Client: The target is an MpsC domain-containing protein from Thermoactinomycetaceae, possibly just one domain of it.

Target sequence: MPAMSKGACEAKVCELFTKYHKDMVGRGTKHVRTMLSDELLLIEQDGVLTKEEQNILRFDENGRLIKDIRRRLFEAYRNRLEKEIEQVIGGTITFLAFDIQPVNEKIRVIYSVERLG

Starting nanobody: QVQLVESGGGLVQPGGSLRLSCVASGFTYSTENMNWFRQAPGKEREFVAGVKFRDGRLYYADSVKGRFTVSRDDAKNTVYLQMNSLKPEDTGVYYCKRTIPALRESLWGQGTQVTVSS

Predicted structure:
């Protein structure tokens, strides 16, 4: 198969994260941005909180409950998601970080990337 | 103290075989994978092969697919690289690397030399 462009890979990864967010919490996000380089894959999601999460945020100490639930959800879906990402980019990825900022309604995910070919 | 130690390198003729070992000690955190890299003189380190610990999936660089095999012995905290049908272009220092997201760190071994020449 011809290699996809960097931009085409980024767009497909955005589609994957939108799909998986819907699977995890029942709705998509406002915006997903993907930045792929030779060594790193960064995904940033905006508008990630559900209405219920927005409503309880001021009662949830520094967003602790929201952070814990979202980390557990992400961990539950990681194997399937990462396998699909690797199929898109034609390489292997290694998980580095899952960062959630409930007040800013953002999630960042970071992987390192190694090409197979 | 967390350590990775490679062994099993040596001098072999083209077509020969070697088995490398990467032994890990002192790890109390989950690691994501164990990857083998190699570095030939004057070149950058390149990915060779690895295993993802979460699901056991194995993956290989195209240049070694079909010739190299990764396996593991969890009781010994060891990952192996079986290298068959070796070619001169496989020459280099072989390193193992593990990634520990909880520490935001990757750890490298010291390397083991593999030389393929007639």
């Amino acid at each position: 198969m011809p290699a996809m462009s960097k931009g085409a890979c980024e767009a497909k990864v955005c589609e994957l994260f939108t799909k998986y967010h819907k699977d995890m919490v029942g709705r998509g996000t406002k915006h997903v941005r993907t930045m792929l380089s030779d060594e790193l894959l960064l995904i940033e999601q905006d508008g990630v909180l559900t209405k219920e999460e927005q409503n309880i945020l001021r009662f949830d100490e520094n967003g602790r409950l929201i952070k814990d639930i979202r980390r557990r959800l992400f961990e539950a879906y990681r194997n399937r998601l990462e396998k699909e990402i690797e199929q898109v980019i034609g390489g292997t990825i290694t998980f580095l970080a899952f960062d959630i900022q409930p007040v800013n309604e953002k999630i960042r995910v970071i992987y390192s990337v190694e090409r197979l070919g | 103290q967390v350590q990775l130690v490679e062994s099993g390198g040596g001098l072999v003729q083209p077509g020969g075989s070697l088995r490398l070992s990467c032994v890990a000690s002192g790890f109390t955190y989950s690691t994501e994978n164990m990857n083998w890299f190699r570095q030939a003189p004057g070149k950058e380190r390149e990915f060779v092969a690895g295993v993802k610990f979460r699901d056991g999936r194995l993956y290989y660089a195209d240049s070694v697919k079909g010739r190299f095999t990764v396996s593991r012995d969890d009781a010994k905290n060891t990952v192996y690289l079986q290298m068959n049908s070796l070619k001169p272009e496989d020459t280099g220092v072989y390193y193992c690397k593990r990634t520990i997201p909880a520490l935001r760190e990757s750890l490298w071994g010291q390397g083991t030399q593999v030389t393929v020449s007639s």

Where is the site?

Consultant: It spans the target's helical residues Glu75 to Glu86, strand residues Thr92 to Leu96, and Glu114 to Gly117 at the chain's end. All structures and binding effects here are computational predictions, with no experimental measurements behind them. Numbering is sequential along each chain, not by an antibody scheme.

Client: My replacements are all in the binder, and the residues they touch are the target's. The parent sequence means the best so far. First come asparagine 33 to glutamate in CDR1 and aspartate 55 to serine in CDR2. Asn33 hydrogen-bonds to Thr94; Asp55 grazes Asn79. Which binds more tightly, candidate or parent?

Consultant: The parent is predicted to, by far. The candidate finds no reliable binding position. Losing the Thr94 bond may matter, but either replacement could be responsible.

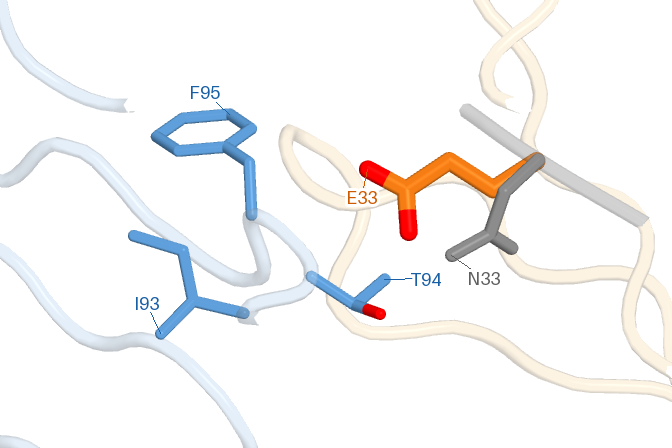
Asparagine 33 to glutamate, overlaid on the parent pose near Thr94, with the old side chain gray, the new orange and target residues blue. Each close-up shows one of several predicted models, with close polar atoms joined by dashes; the text counts only contacts that most of the models share.

Client: Take lysine 52 to arginine in CDR2 with threonine 99 to isoleucine in CDR3. Lys52 forms a salt bridge with Glu86 and hydrogen-bonds to Thr92 and the Ile93 backbone; Thr99 rests against Thr94. Would binding strengthen?

Consultant: No, it is expected to weaken. Ile99 still meets Thr94, but Arg52 trades lysine's partners for Asn79 and Glu82, approaching the like-charged Arg78. Binder Tyr59 gains Glu86, while the framework's Phe47 loses Glu114 and Asp62 loses Leu116 and Gly117. This rearrangement may explain the decline.

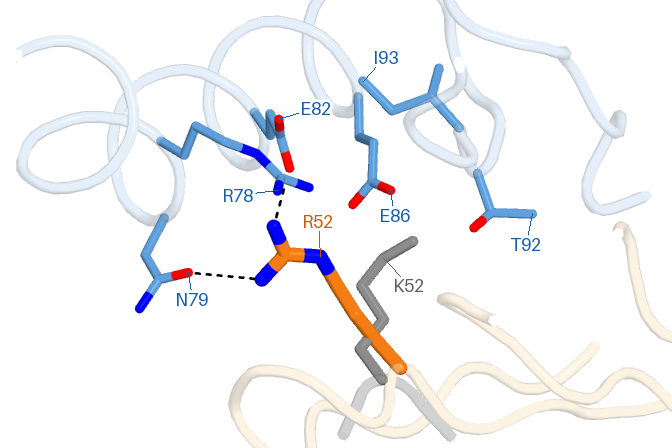
Lysine 52 to arginine, with Arg78, Asn79, Glu82 and Glu86.

Client: Consider glutamate 32 to tryptophan in CDR1 with proline 101 to tryptophan in CDR3. Glu32 pairs with Arg78 and touches Thr94 and Phe95; Pro101 also touches Phe95. Is complex formation favoured?

Consultant: Strongly disfavoured in the model, with no dependable pose. The lost charge pair or the added bulk could be the cause.

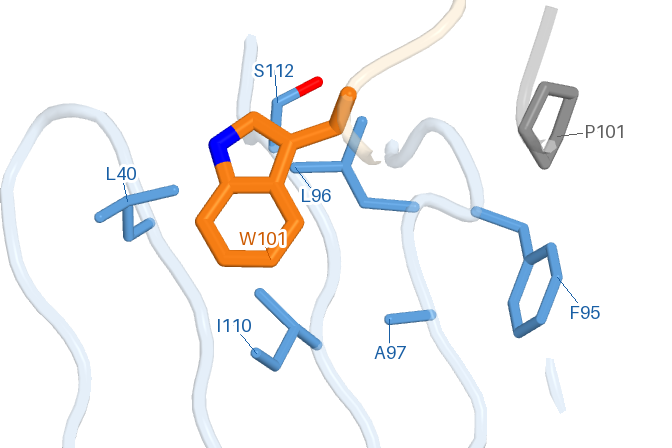
Proline 101 to tryptophan, overlaid near Phe95, Leu96 and Ala97.

Client: What is your verdict on arginine 54 to serine in CDR2 with proline 101 to isoleucine? Besides proline's Phe95 contact, Arg54 salt-bridges Glu75, hydrogen-bonds to its backbone and to Asn79, and lies against Arg78 despite their like charges.

Consultant: Very unfavourable; predicted binding drops and placement becomes uncertain. Serine is probably too short for that network, though Ile101 may contribute.

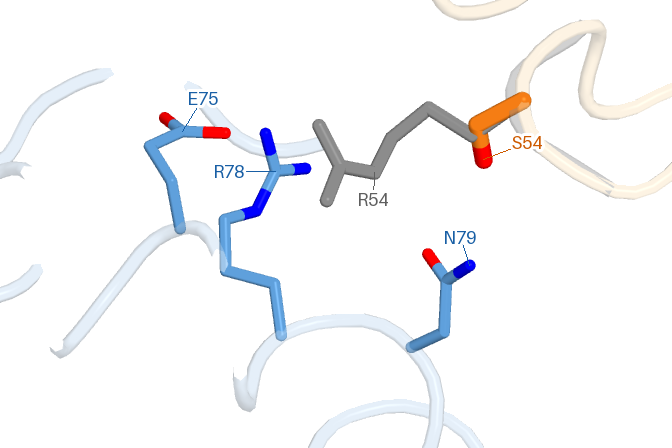
Arginine 54 to serine, overlaid near Glu75, Arg78 and Asn79.

Client: Compare the parent with aspartate 55 to lysine plus proline 101 to methionine, at the positions beside Asn79 and Phe95. Which binds more tightly?

Consultant: The parent, by a wide computed margin. No convincing complex emerges. Charge reversal or a more flexible CDR3 might be responsible.

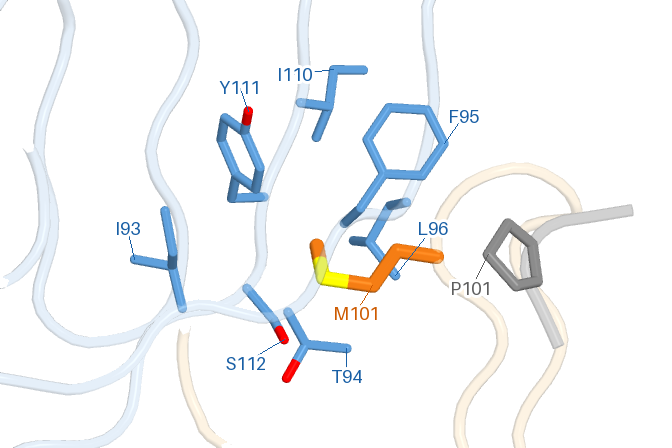
Proline 101 to methionine, overlaid near Phe95 and Leu96.

Client: Arg104 in CDR3 only brushes Ala97. With arginine 104 to lysine, would binding strengthen?

Consultant: No, predicted binding stays about the same, so the parent stands. Lys104 makes no lasting contact, suggesting a peripheral position.

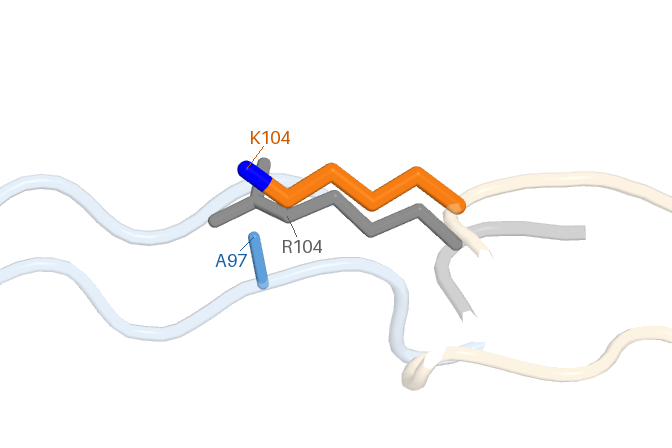
Arginine 104 to lysine, with Ala97.

Client: Is complex formation favoured by glutamate 32 to leucine, at the residue touching Arg78, Thr94 and Phe95?

Consultant: It is predicted to be heavily disfavoured, without a settled pose. Leucine, like tryptophan, cannot pair with Arg78, so that salt bridge probably matters.

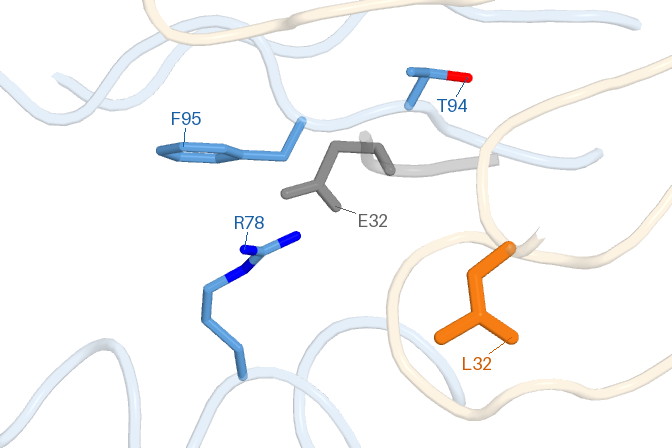
Glutamate 32 to leucine, overlaid near Arg78, Thr94 and Phe95.

Client: Your verdict on asparagine 33 to proline with tyrosine 59 to arginine in CDR2? Asn33 bonds to Thr94, and Tyr59 leans on Thr92.

Consultant: Very unfavourable; modelled binding falls, with no trustworthy arrangement. Proline's side chain cannot hydrogen-bond and arginine adds charge; either might hurt.

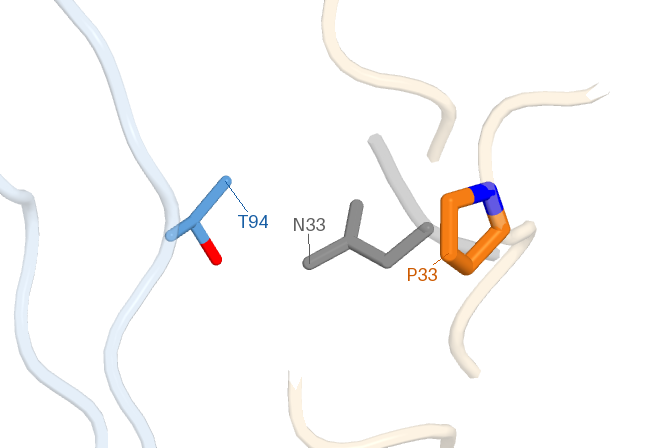
Asparagine 33 to proline, overlaid near Thr94.

Client: Now lysine 52 to arginine with tyrosine 59 to lysine. Both originals contact Thr92, and Lys52 also holds Glu86 and Ile93. Does candidate or parent bind more tightly?

Consultant: The predictions greatly prefer the parent and cannot place the candidate reliably. Both Arg52 candidates decline, suggesting lysine fits better, although neither isolates it.

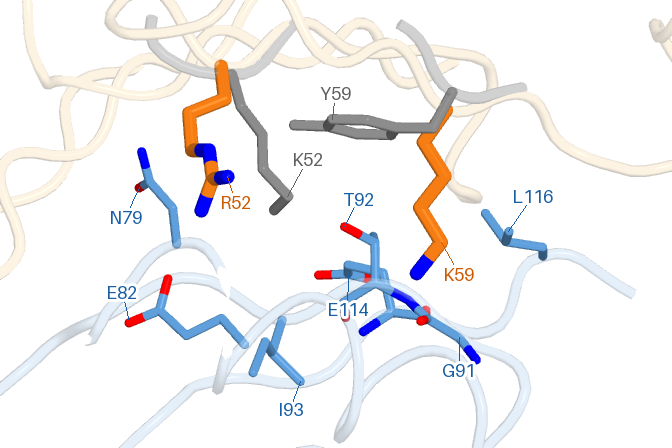
Lysine 52 to arginine and tyrosine 59 to lysine, overlaid near Glu82, Thr92 and Leu116.

Client: With arginine 54 to glutamine, at the residue engaging Glu75, Arg78 and Asn79, would binding strengthen?

Consultant: No, it is expected to weaken sharply, leaving no clear pose. Glutamine can hydrogen-bond but lacks the charge, which points to the Glu75 salt bridge.

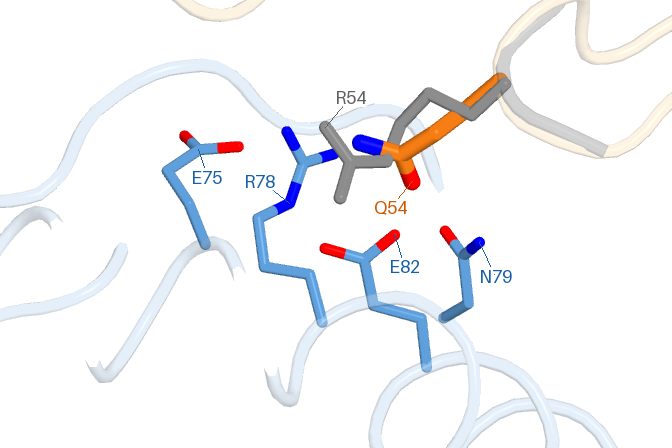
Arginine 54 to glutamine, overlaid near Glu75, Arg78 and Asn79.

Client: Combine asparagine 33 to histidine, at Thr94's partner, with arginine 54 to glutamine, at Glu75's. Is complex formation favoured?

Consultant: Strongly disfavoured computationally, with the binder's position unresolved. Gln54 alone does that, so we learn little about histidine.

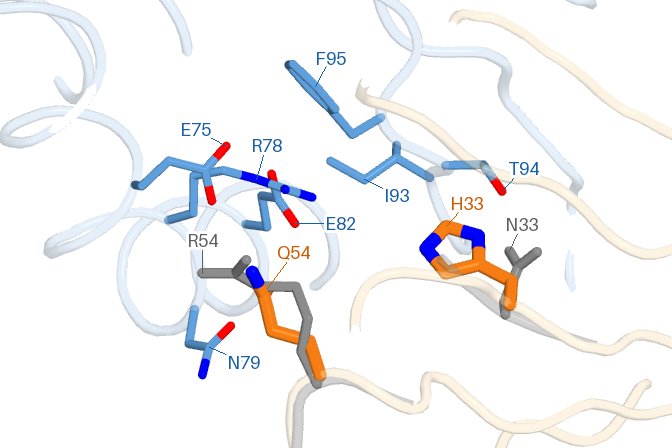
Arginine 54 to glutamine and asparagine 33 to histidine, overlaid near Glu75 and Thr94.

Client: Your verdict on asparagine 33 to leucine with tyrosine 59 to phenylalanine? The originals touch Thr94 and Thr92, respectively.

Consultant: Very unfavourable; predicted binding goes down and no stable pose appears. Phenylalanine only removes a hydroxyl, so I suspect the lost Thr94 hydrogen bond more.

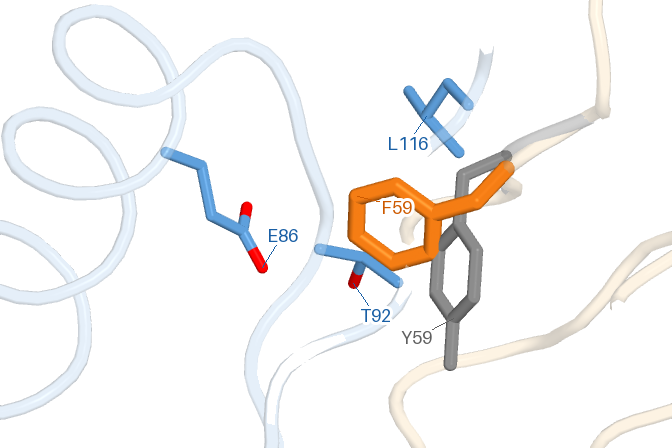
Tyrosine 59 to phenylalanine, overlaid near Glu86, Thr92 and Leu116.

Client: Compare arginine 54 to phenylalanine with the parent, whose arginine spans Glu75, Arg78 and Asn79. Which binds more tightly?

Consultant: The parent is far ahead in the model, and the candidate's placement is doubtful. A ring apparently cannot substitute for arginine's charge and hydrogen bonds.

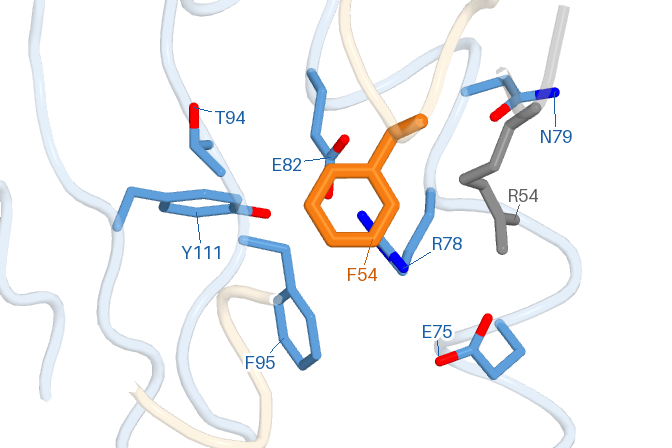
Arginine 54 to phenylalanine, overlaid near Glu75, Arg78 and Asn79.

Client: Thr99 sits against Thr94. With threonine 99 to tyrosine, would binding strengthen?

Consultant: Yes, it is predicted to, and this becomes the parent sequence. Tyr99 keeps Thr94 and reaches Leu96, although binder Pro101 leaves Phe95. The ring probably helps by covering hydrophobic surface that threonine and isoleucine miss.

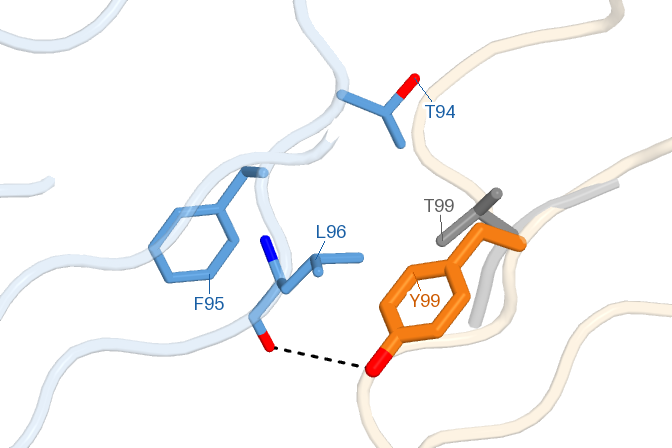
Threonine 99 to tyrosine, with Thr94, Phe95 and Leu96.

Client: Arg57 in CDR2 lies along Lys83 and salt-bridges Glu86. Is complex formation favoured by arginine 57 to lysine?

Consultant: Heavily disfavoured in the predictions, with no credible pose. The charge is retained, so arginine's reach or flat, hydrogen-bonding tip may be what counts.

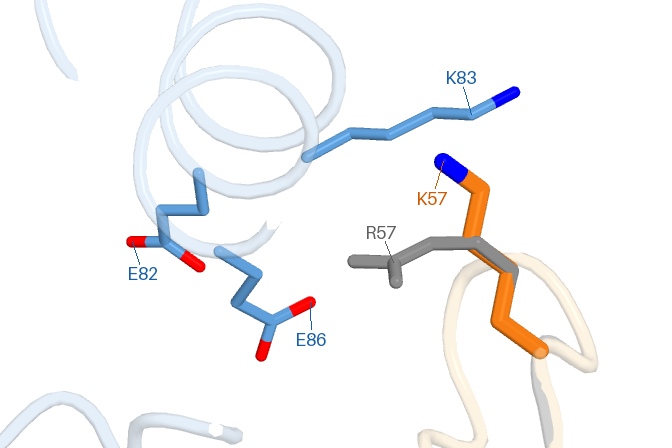
Arginine 57 to lysine, overlaid near Glu82, Lys83 and Glu86.

Client: Your verdict on asparagine 35 to arginine in CDR1? Asn35 just skims Thr94 and Glu114.

Consultant: Unfavourable; computed binding goes down. Arg35 gains a hydrogen bond to Thr94 and a salt bridge to Glu114, so the contacts do not explain the decline.

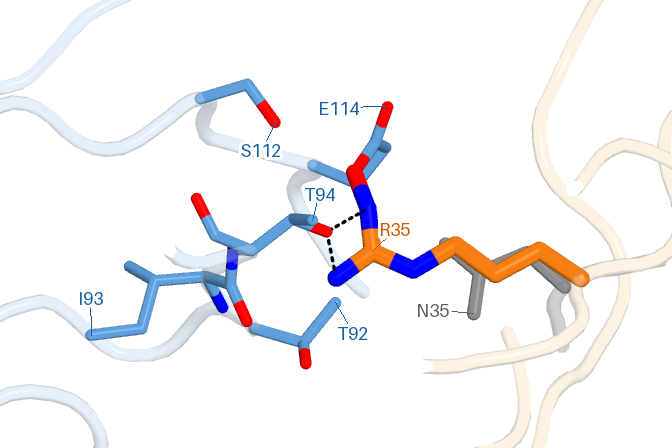
Asparagine 35 to arginine, with Thr94 and Glu114.

Client: Compare the parent with tyrosine 59 to valine plus tyrosine 99 to phenylalanine. Tyr59 touches Thr92; Tyr99 covers Thr94 and Leu96. Which binds more tightly?

Consultant: The candidate is predicted to, and both replacements carry forward. Val59 keeps Thr92 and adds Leu116, while Phe99 retains both partners. Better hydrophobic packing is plausible, but neither replacement can take sole credit.

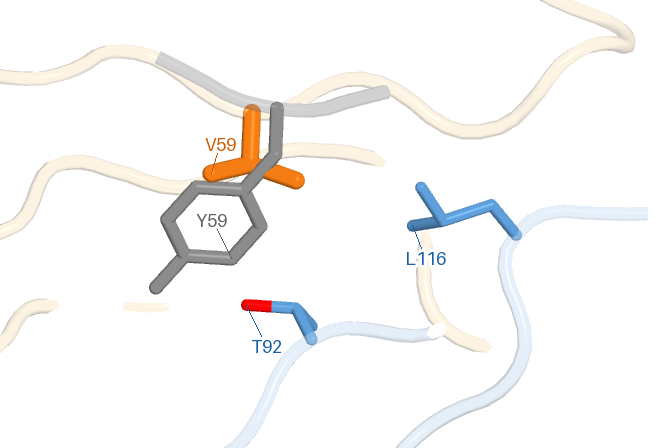
Tyrosine 59 to valine, with Thr92 and Leu116.

Client: Which design is best overall?

Consultant: That one, carrying Val59 and Phe99. It has a confidently modelled interface and is predicted to bind far better than the start.

Final sequence: QVQLVESGGGLVQPGGSLRLSCVASGFTYSTENMNWFRQAPGKEREFVAGVKFRDGRLVYADSVKGRFTVSRDDAKNTVYLQMNSLKPEDTGVYYCKRFIPALRESLWGQGTQVTVSS

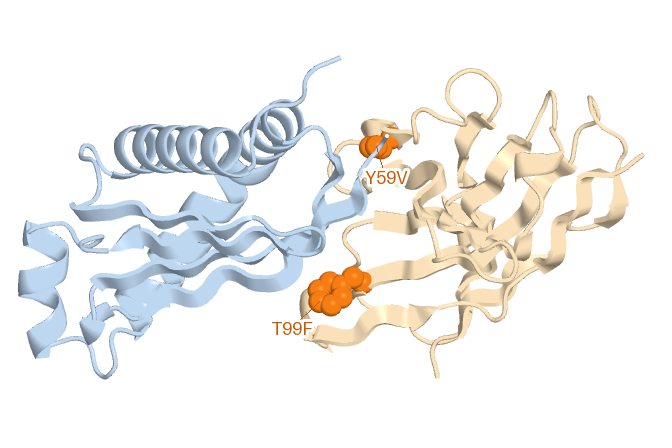
The final complex, with the target pale blue, the binder pale orange and side chains differing from the start as orange spheres.

Client: What does this target want from a binder?

Consultant: The predictions favour charged partners for its helix: binder Glu32 for Arg78, Arg54 for Glu75, and Lys52 and Arg57 for Glu86. Single replacements support positions 32, 54 and 57 directly; evidence for Lys52, and for Asn33's hydrogen bond to Thr94, comes only from paired changes.

Along the strands, they favour an aromatic ring at binder position 99 over Thr94 and Leu96, and possibly a compact hydrophobic residue at 59 by Thr92 and Leu116. The framework's Phe37, Phe47 and Asp62 hold the target's Glu114 to Gly117 stretch. The predictions argue against removing the helix salt bridges, treating lysine and arginine as interchangeable there, or putting arginine at 35 simply to add contacts.